The target is the bacterial damage-inducible protein DinB.

Target sequence: MIDVRAIQELYRYNRWANARVFEAVSGLTRERFLQDLGSSHPSVRDTLTHIVWAEWIWLQRWRGASPQTVFLATDFPRLDALNARWLEVETEQRAFVESLTVDHLLSMVRYVNLQGQSWQYPLWRQMYHVVNHSSYHRGQVTTMLRQLGTQPVPTDFLVFHDEVESGVA

Starting minibinder: MTELERQTVDVIRQVVEVLRENAEAGEGGYSPVLLARLVEEAARLLEVAASGEDRDDEIRLLIERIRILIRYIRDADAH

Here is the predicted structure of the unmutated complex.
Amino acid sequence: MIDVRAIQELYRYNRWANARVFEAVSGLTRERFLQDLGSSHPSVRDTLTHIVWAEWIWLQRWRGASPQTVFLATDFPRLDALNARWLEVETEQRAFVESLTVDHLLSMVRYVNLQGQSWQYPLWRQMYHVVNHSSYHRGQVTTMLRQLGTQPVPTDFLVFHDEVESGVA
Amino acid sequence: MTELERQTVDVIRQVVEVLRENAEAGEGGYSPVLLARLVEEAARLLEVAASGEDRDDEIRLLIERIRILIRYIRDADAH
Repeated sequence: MIDVRAIQELYRYNRWANARVFEAVSGLTRERFLQDLGSSHPSVRDTLTHIVWAEWIWLQRWRGASPQTVFLATDFPRLDALNARWLEVETEQRAFVESLTVDHLLSMVRYVNLQGQSWQYPLWRQMYHVVNHSSYHRGQVTTMLRQLGTQPVPTDFLVFHDEVESGVA
Repeated sequence: MTELERQTVDVIRQVVEVLRENAEAGEGGYSPVLLARLVEEAARLLEVAASGEDRDDEIRLLIERIRILIRYIRDADAH
């Protein structure tokens, strides 16, 4: 039922999708990167910060910690600072994903959320949640890019498949 | 009252409202650590605003930080 290779492919997709979004955002002026567009995370900077934070906090949870911290978007006044933080998270996340076994994926992982409540779920469900959550917010960034008059980039899974399939031997 | 002073008053009122929401919550109030951080940022904002110096950029930053914290406190993932 649970396939390590399928989850590893999903996380290769997630890293590819994040990289494409950061590249598309790199074309924005600082003013537009910071511009309040009225979304739940009101700017491109706020939304990307939330993506990076969520991928970071879930990785901490999988490693047995439950930090009660958030990333404040104001700590990332420019994209290069945020991108540097993402690359740190990506490096650690990739190492975690590469070490997976079926037994790990089936194991129950306990954590404490920001409200102090304890939860537990199989690791594989938490890993699905992270990619789904990032995809949701990448869709918000796509909408913001269109509102700013810039061309969004496709992050569809099948676009990933077509672009990366030839590179997977 | 300047626009920045109005925004300062407004954000402090929002901090008070978050604290009231937490006090009125039964089980499952807000994160105590994030609430403490919110109050610390609010105290810093008031200190800077009261300094009598032209620190408008710092005031704008603190207002933005407080708004972000309020969002995270209210919208924290239930899971």

All structures and binding changes described here are computed, not measured.

## Step 1: Leu61Phe, Arg65Lys, Arg71Glu

With these three mutations in the binder's third helix, predicted binding is much weaker. Originally, Leu61 rests against target Thr74, Arg65 hydrogen-bonds to that threonine and forms a salt bridge with target Asp75, and Arg71 touches target Pro42. The mutant cannot be placed reliably, so there are no new contacts to explain the loss.

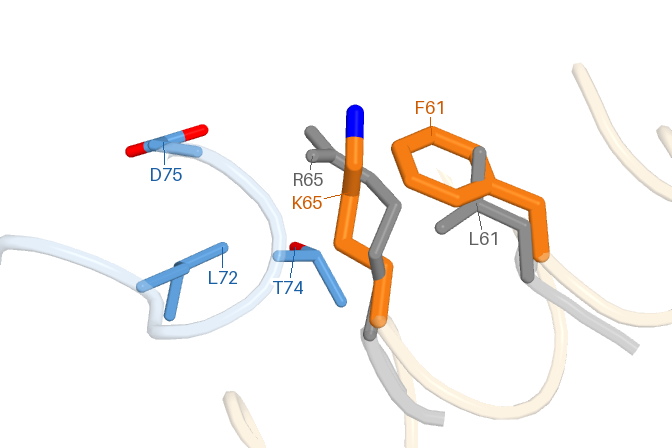
Arg65Lys and Leu61Phe, with old side chains gray, new ones orange, and target Leu72, Thr74 and Asp75 blue. In every panel, a dashed line is a polar contact in that particular model; some don't hold up in repeat predictions, and the text doesn't count them.

## Step 2: Arg37Asn, Arg71Gln

This pair is predicted to bind worse than the starting design. In helix 2, the shorter Asn37 loses the arginine's contact with target Leu72. Gln71 trades packing against target Pro42 for a hydrogen bond to the backbone of target Ser40. Lost packing at either site could be responsible.

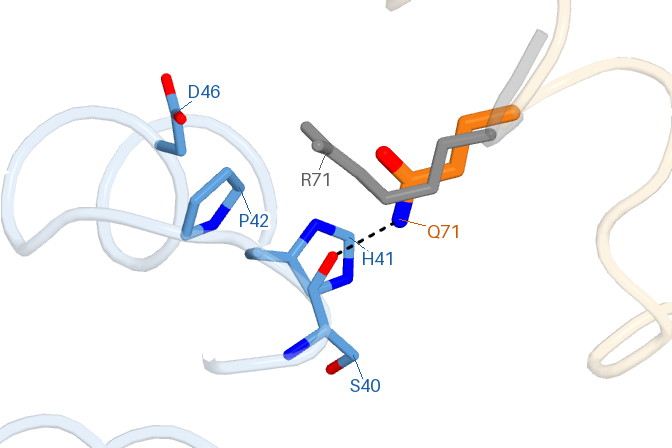
Arg71Gln beside target Ser40, His41, Pro42 and Asp46.

## Step 3: Arg65Lys, Leu69Lys

Computed binding goes down sharply with these two lysines in helix 3, and no dependable bound arrangement emerges. Leu69 normally lies against target Leu72, where a charge is probably unwelcome. Lysine may also fail to reproduce the bonds Arg65 makes to target Thr74 and Asp75, since it lacks arginine's broad guanidinium group.

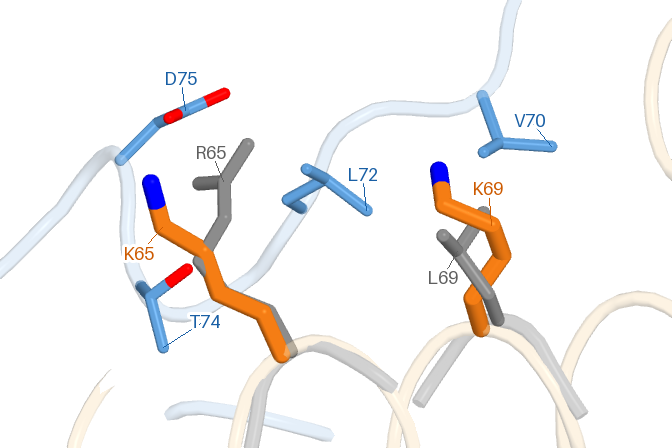
Arg65Lys and Leu69Lys with target Val70, Leu72, Thr74 and Asp75.

## Step 4: Ala78Leu

Ala78Leu leaves predicted affinity about the same, so the starting design stays. In the binder's C-terminal loop, Ala78 uses its backbone to hydrogen-bond with target Asn113 and Trp119. Leucine instead leans against target Trp53, and that hydrophobic contact may roughly repay the lost bonds.

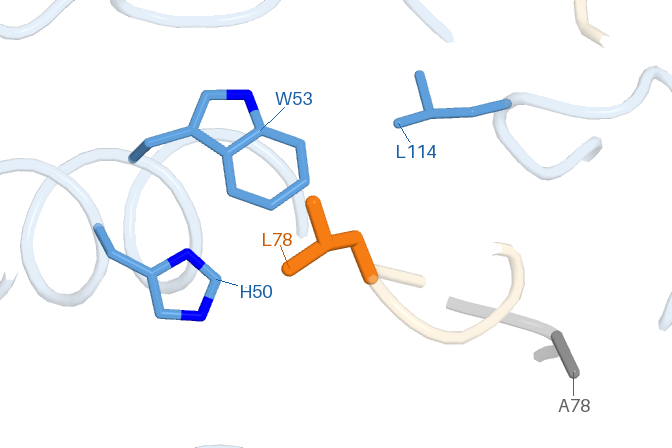
Ala78Leu near target His50, Trp53 and Leu114, with the old binder overlaid on the new pose.

## Step 5: Ile68Glu, His79Gln

Together, these mutations make little difference to computed binding. Glu68, in helix 3, keeps the isoleucine's contacts with target Leu72 and Ala73 and adds hydrogen bonds to the target backbone at Ala73 and Thr74, but brings a negative charge near target Asp46. Binder Arg71 gains a salt bridge to that aspartate.

At the C-terminus, His79's hold on target Tyr111, Trp119 and Tyr121 gives way to glancing contacts from Gln79. Gains and losses may cancel, and neither mutation is kept.

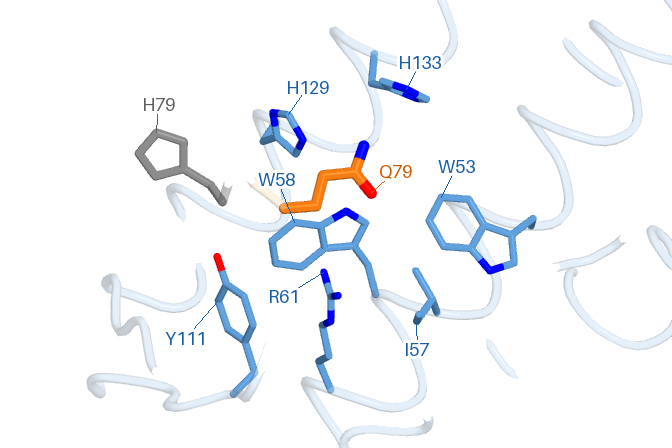
His79Gln among target residues including Trp58, Arg61 and Tyr111.

## Step 6: Leu34Glu, Ala76Ile, Ala78Lys

By the model, this variant is far less likely to bind. In the binder's tail, Ile76 reaches target Leu114 and Lys78 retains the alanine's backbone bonds. In helix 2, Glu34 replaces leucine's packing against target Val70 with a hydrogen bond to its backbone, while binder Ile68 loses target Ala73. Putting a charge at a hydrophobic contact is a plausible cost, though it is not tested alone.

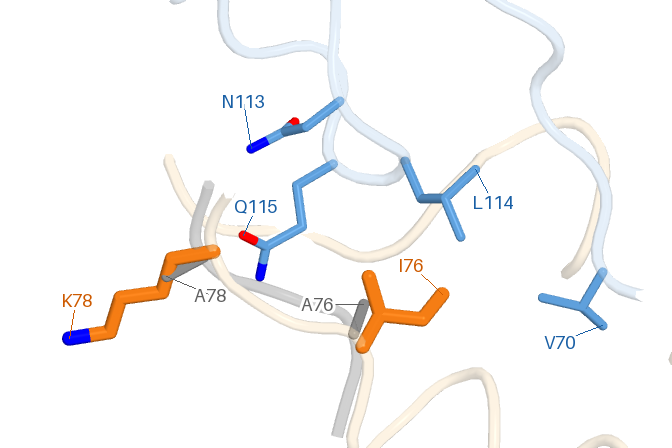
Ala78Lys and Ala76Ile with target Val70, Asn113, Leu114 and Gln115.

## Step 7: Arg55Lys, Ile68Glu

Predicted binding holds roughly level with this pair, which is not carried forward. Binder loop position 55 has no lasting target contact with either side chain. Glu68 again sits against target Leu72 and Ala73, bonds to the latter's backbone and approaches target Asp46, which again pairs with binder Arg71. Glutamate seems tolerated here, perhaps because the new polar bonds offset the repulsion.

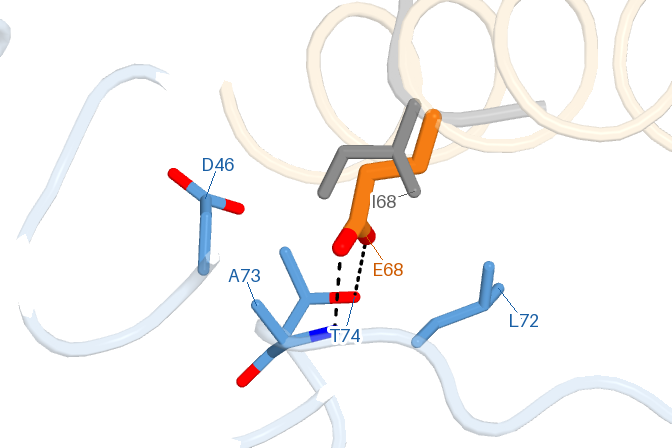
Ile68Glu beside target Asp46, Leu72, Ala73 and Thr74.

## Step 8: Ser31Met, Glu64Gln

Predicted affinity falls steeply with these two mutations. In the loop before helix 2, Met31 exchanges serine's hydrogen bond to the backbone of target Leu114 for packing against target Leu114 and Gln115. In helix 3, Gln64 still touches target Thr74 but loses the salt bridge to target Arg45. That bridge may be worth more than relief from the like charge of target Asp46, although the methionine could also be at fault.

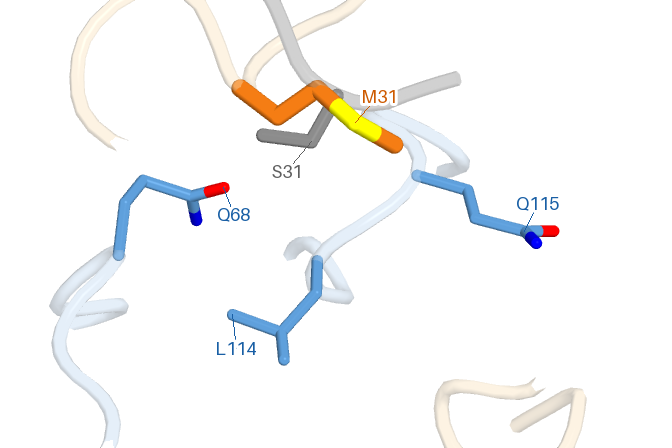
Ser31Met with target Gln68, Leu114 and Gln115.

## Step 9: Leu34Phe, Tyr72Lys

This combination is predicted to bind much worse. Phe34 keeps target Val70 and spreads onto target Gln68, Thr69 and Leu114. Lys72, in helix 3, also keeps target Val70 and adds a hydrogen bond to target His50. The contacts alone do not explain the drop. Crowding by the phenylalanine or replacement of a flat aromatic ring by a flexible, charged chain could contribute.

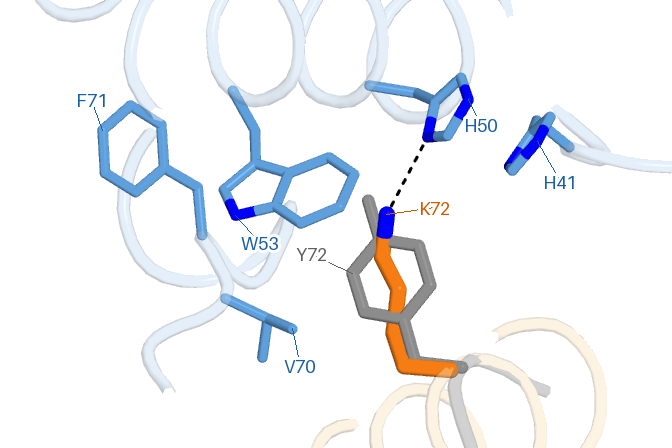
Tyr72Lys near target His41, His50, Trp53, Val70 and Phe71.

## Step 10: Arg71Lys, Ala76Asp

Computed binding goes up, and this double mutant replaces the starting sequence as the best design so far. Lys71 lies against target His41, whereas arginine met target Pro42. Asp76 has no stable partner, and the alanine only grazed target Gln115.

Elsewhere, binder Tyr72 gains target His50 and binder Arg37 bonds to the backbone of target Val70, while Ser31 loses its bond to target Leu114 and Ile68 loses target Ala73. The benefit may come from this resettling, but neither mutation can be credited alone.

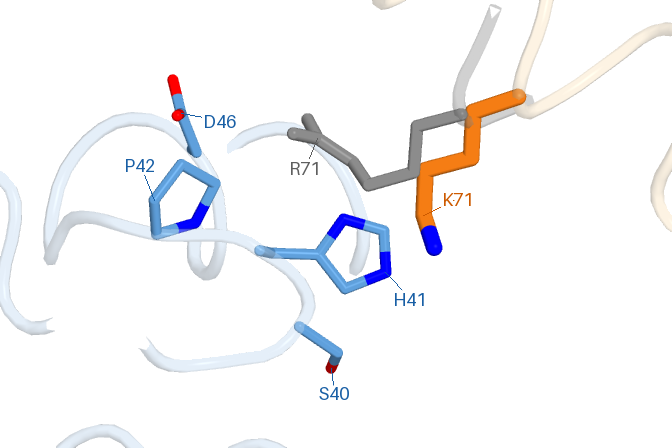
Arg71Lys beside target Ser40, His41, Pro42 and Asp46.

## Step 11: Tyr30Pro

Adding Tyr30Pro makes predicted binding stronger, so it joins Lys71 and Asp76. The tyrosine has no consistent target contact, and proline only brushes target Leu114 and Gln115. Neighbouring Ser31 switches from hydrogen bonding to packing with target Gln68, which binder Val33 leaves. Because proline restricts the backbone, it may help by shaping the loop before helix 2.

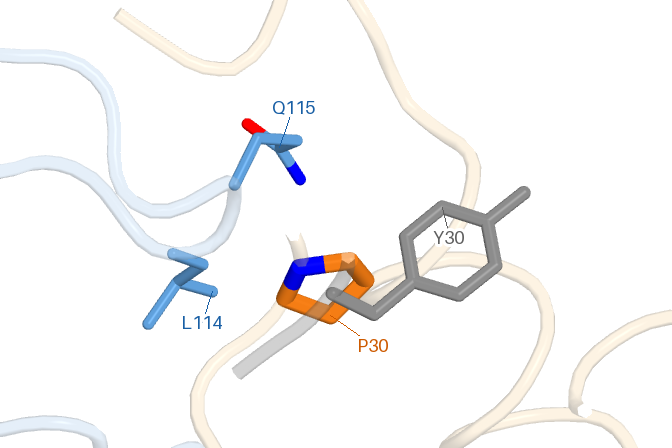
Tyr30Pro next to target Leu114 and Gln115.

## Step 12: Arg65Ile, Asp75His

With these helix 3 mutations, the model finds the binder less likely to bind than the best design so far. Ile65 preserves packing against target Leu72 and Thr74 but gives up the hydrogen bond to Thr74 and the salt bridge to the target's Asp75. At the binder's own position 75, histidine still hydrogen-bonds to target Gln115 and now rests against it too. The arginine's lost polar bonds look like the likelier cost.

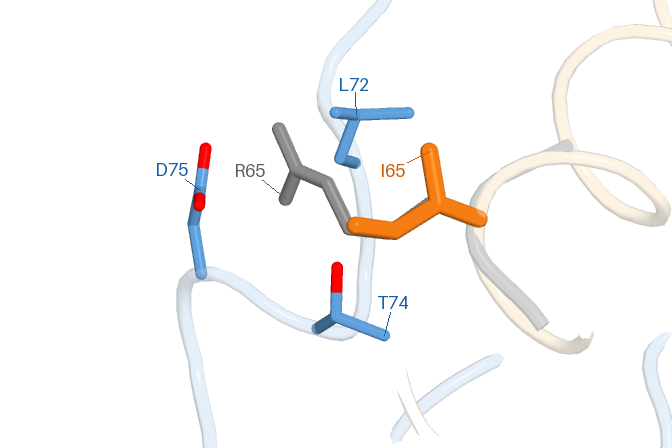
Arg65Ile with target Leu72, Thr74 and Asp75.

## Step 13: Arg37Lys, Arg65Tyr

Replacing these two arginines sends computed binding far down. Lys37 loses touch with target Leu72. Tyr65 covers target Leu72 and Thr74 but, like isoleucine, makes neither the hydrogen bond nor the salt bridge. This again suggests that packing alone is insufficient at binder position 65.

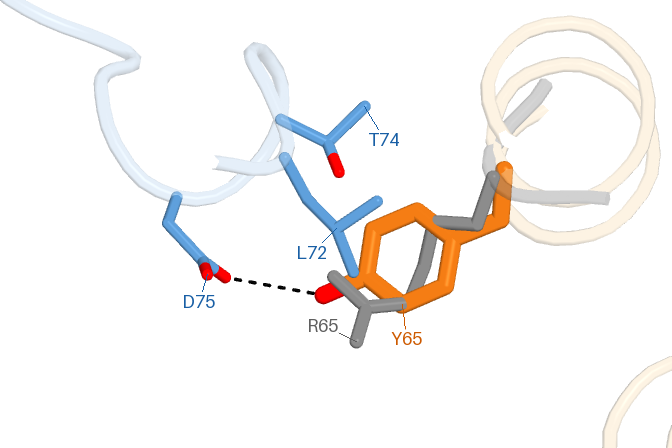
Arg65Tyr with target Leu72, Thr74 and Asp75.

## Step 14: Arg37Ile, Ile68Lys

Predicted binding is far weaker for this pair. Both positions let go of target Leu72. Lys68 shifts onto target Ala73 and Thr74 and forms a salt bridge with target Asp46, but also nears the positive target Arg45. Binder Lys71 and Tyr72 lose target His41 and His50, respectively, so the new bridge apparently cannot offset the wider disruption.

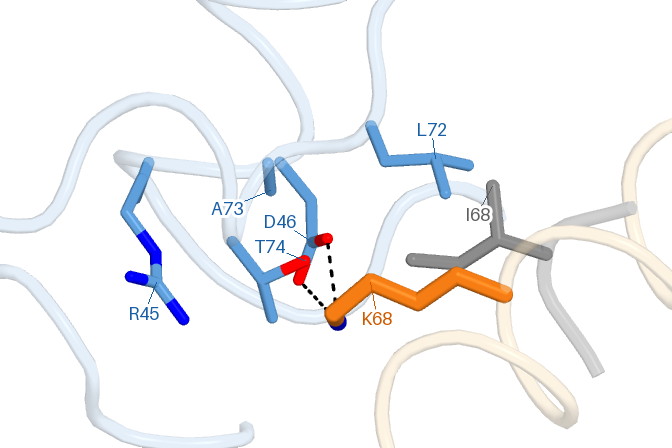
Ile68Lys among target Arg45, Asp46, Leu72, Ala73 and Thr74.

## Step 15: Ala36Glu, Arg37Gln, His79Gln

Predicted affinity rises with these three mutations, and all are kept. In helix 2, Glu36, like the alanine, has no steady partner, and Gln37 only skims target Leu72, where arginine lay more closely. Before this step, His79 makes just a backbone hydrogen bond to target Arg61. Gln79 bonds through its backbone to target Tyr111 and Trp119, lies against that tryptophan and hydrogen-bonds to target Tyr121.

Binder Ile68 also regains target Ala73, Lys71 reaches target Ser40, and Asp76 bonds to target Gln115. A better-seated tail may contribute, but His79Gln makes no such bonds in step 5, so any benefit seems to depend on the surrounding sequence.

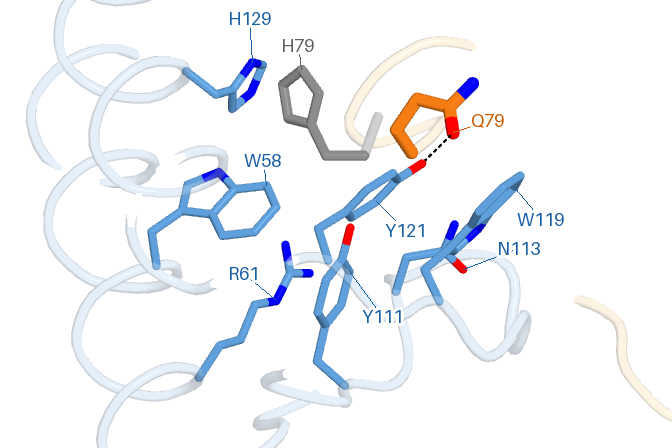
His79Gln with target residues including Arg61, Tyr111, Trp119 and Tyr121.

## The resulting design

The best design overall comes from step 15 and carries Tyr30Pro, Ala36Glu, Arg37Gln, Arg71Lys, Ala76Asp and His79Gln. It is predicted to bind far better than the start, with a confidently modelled interface.

Final sequence: MTELERQTVDVIRQVVEVLRENAEAGEGGPSPVLLEQLVEEAARLLEVAASGEDRDDEIRLLIERIRILIKYIRDDDAQ

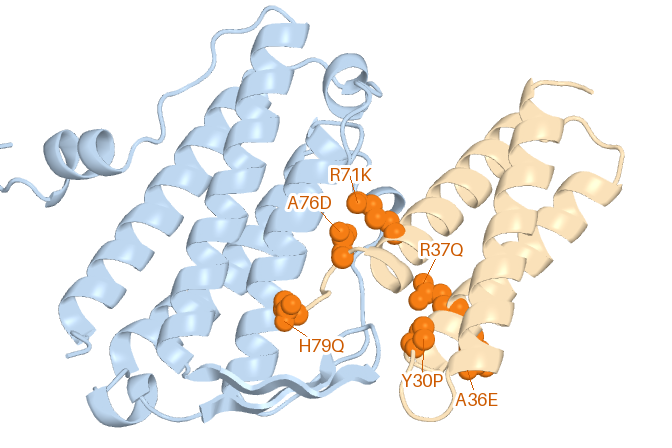
The final complex, with the target pale blue, the binder pale orange and side chains that differ from the start as orange spheres.

The predictions favor an interface built around binder helix 3, with an acid at position 64 for target Arg45 and an arginine at 65 for target Thr74 and Asp75. Hydrophobic Leu61, Ile68 and Leu69 cover the target stretch from Leu72 to Thr74, though glutamate is tolerated at 68. Lys71 fits against target Ser40 and His41, and aromatic Tyr72 meets target His50, Trp53, Val70 and Leu114.

Beyond that helix, they favor proline at binder position 30, leucine at 34 against target Val70, and a polar tail. There, Asp77 forms a salt bridge with target Arg61, while the backbone of residues 76 to 79 bonds to target Tyr111, Asn113, Gln115 and Trp119.

They discourage replacing binder Arg65, neutralizing Glu64, placing lysine at 68, 69 or 72, or putting glutamate or phenylalanine at 34. Each warning rests on combined mutations, so the individual costs remain uncertain.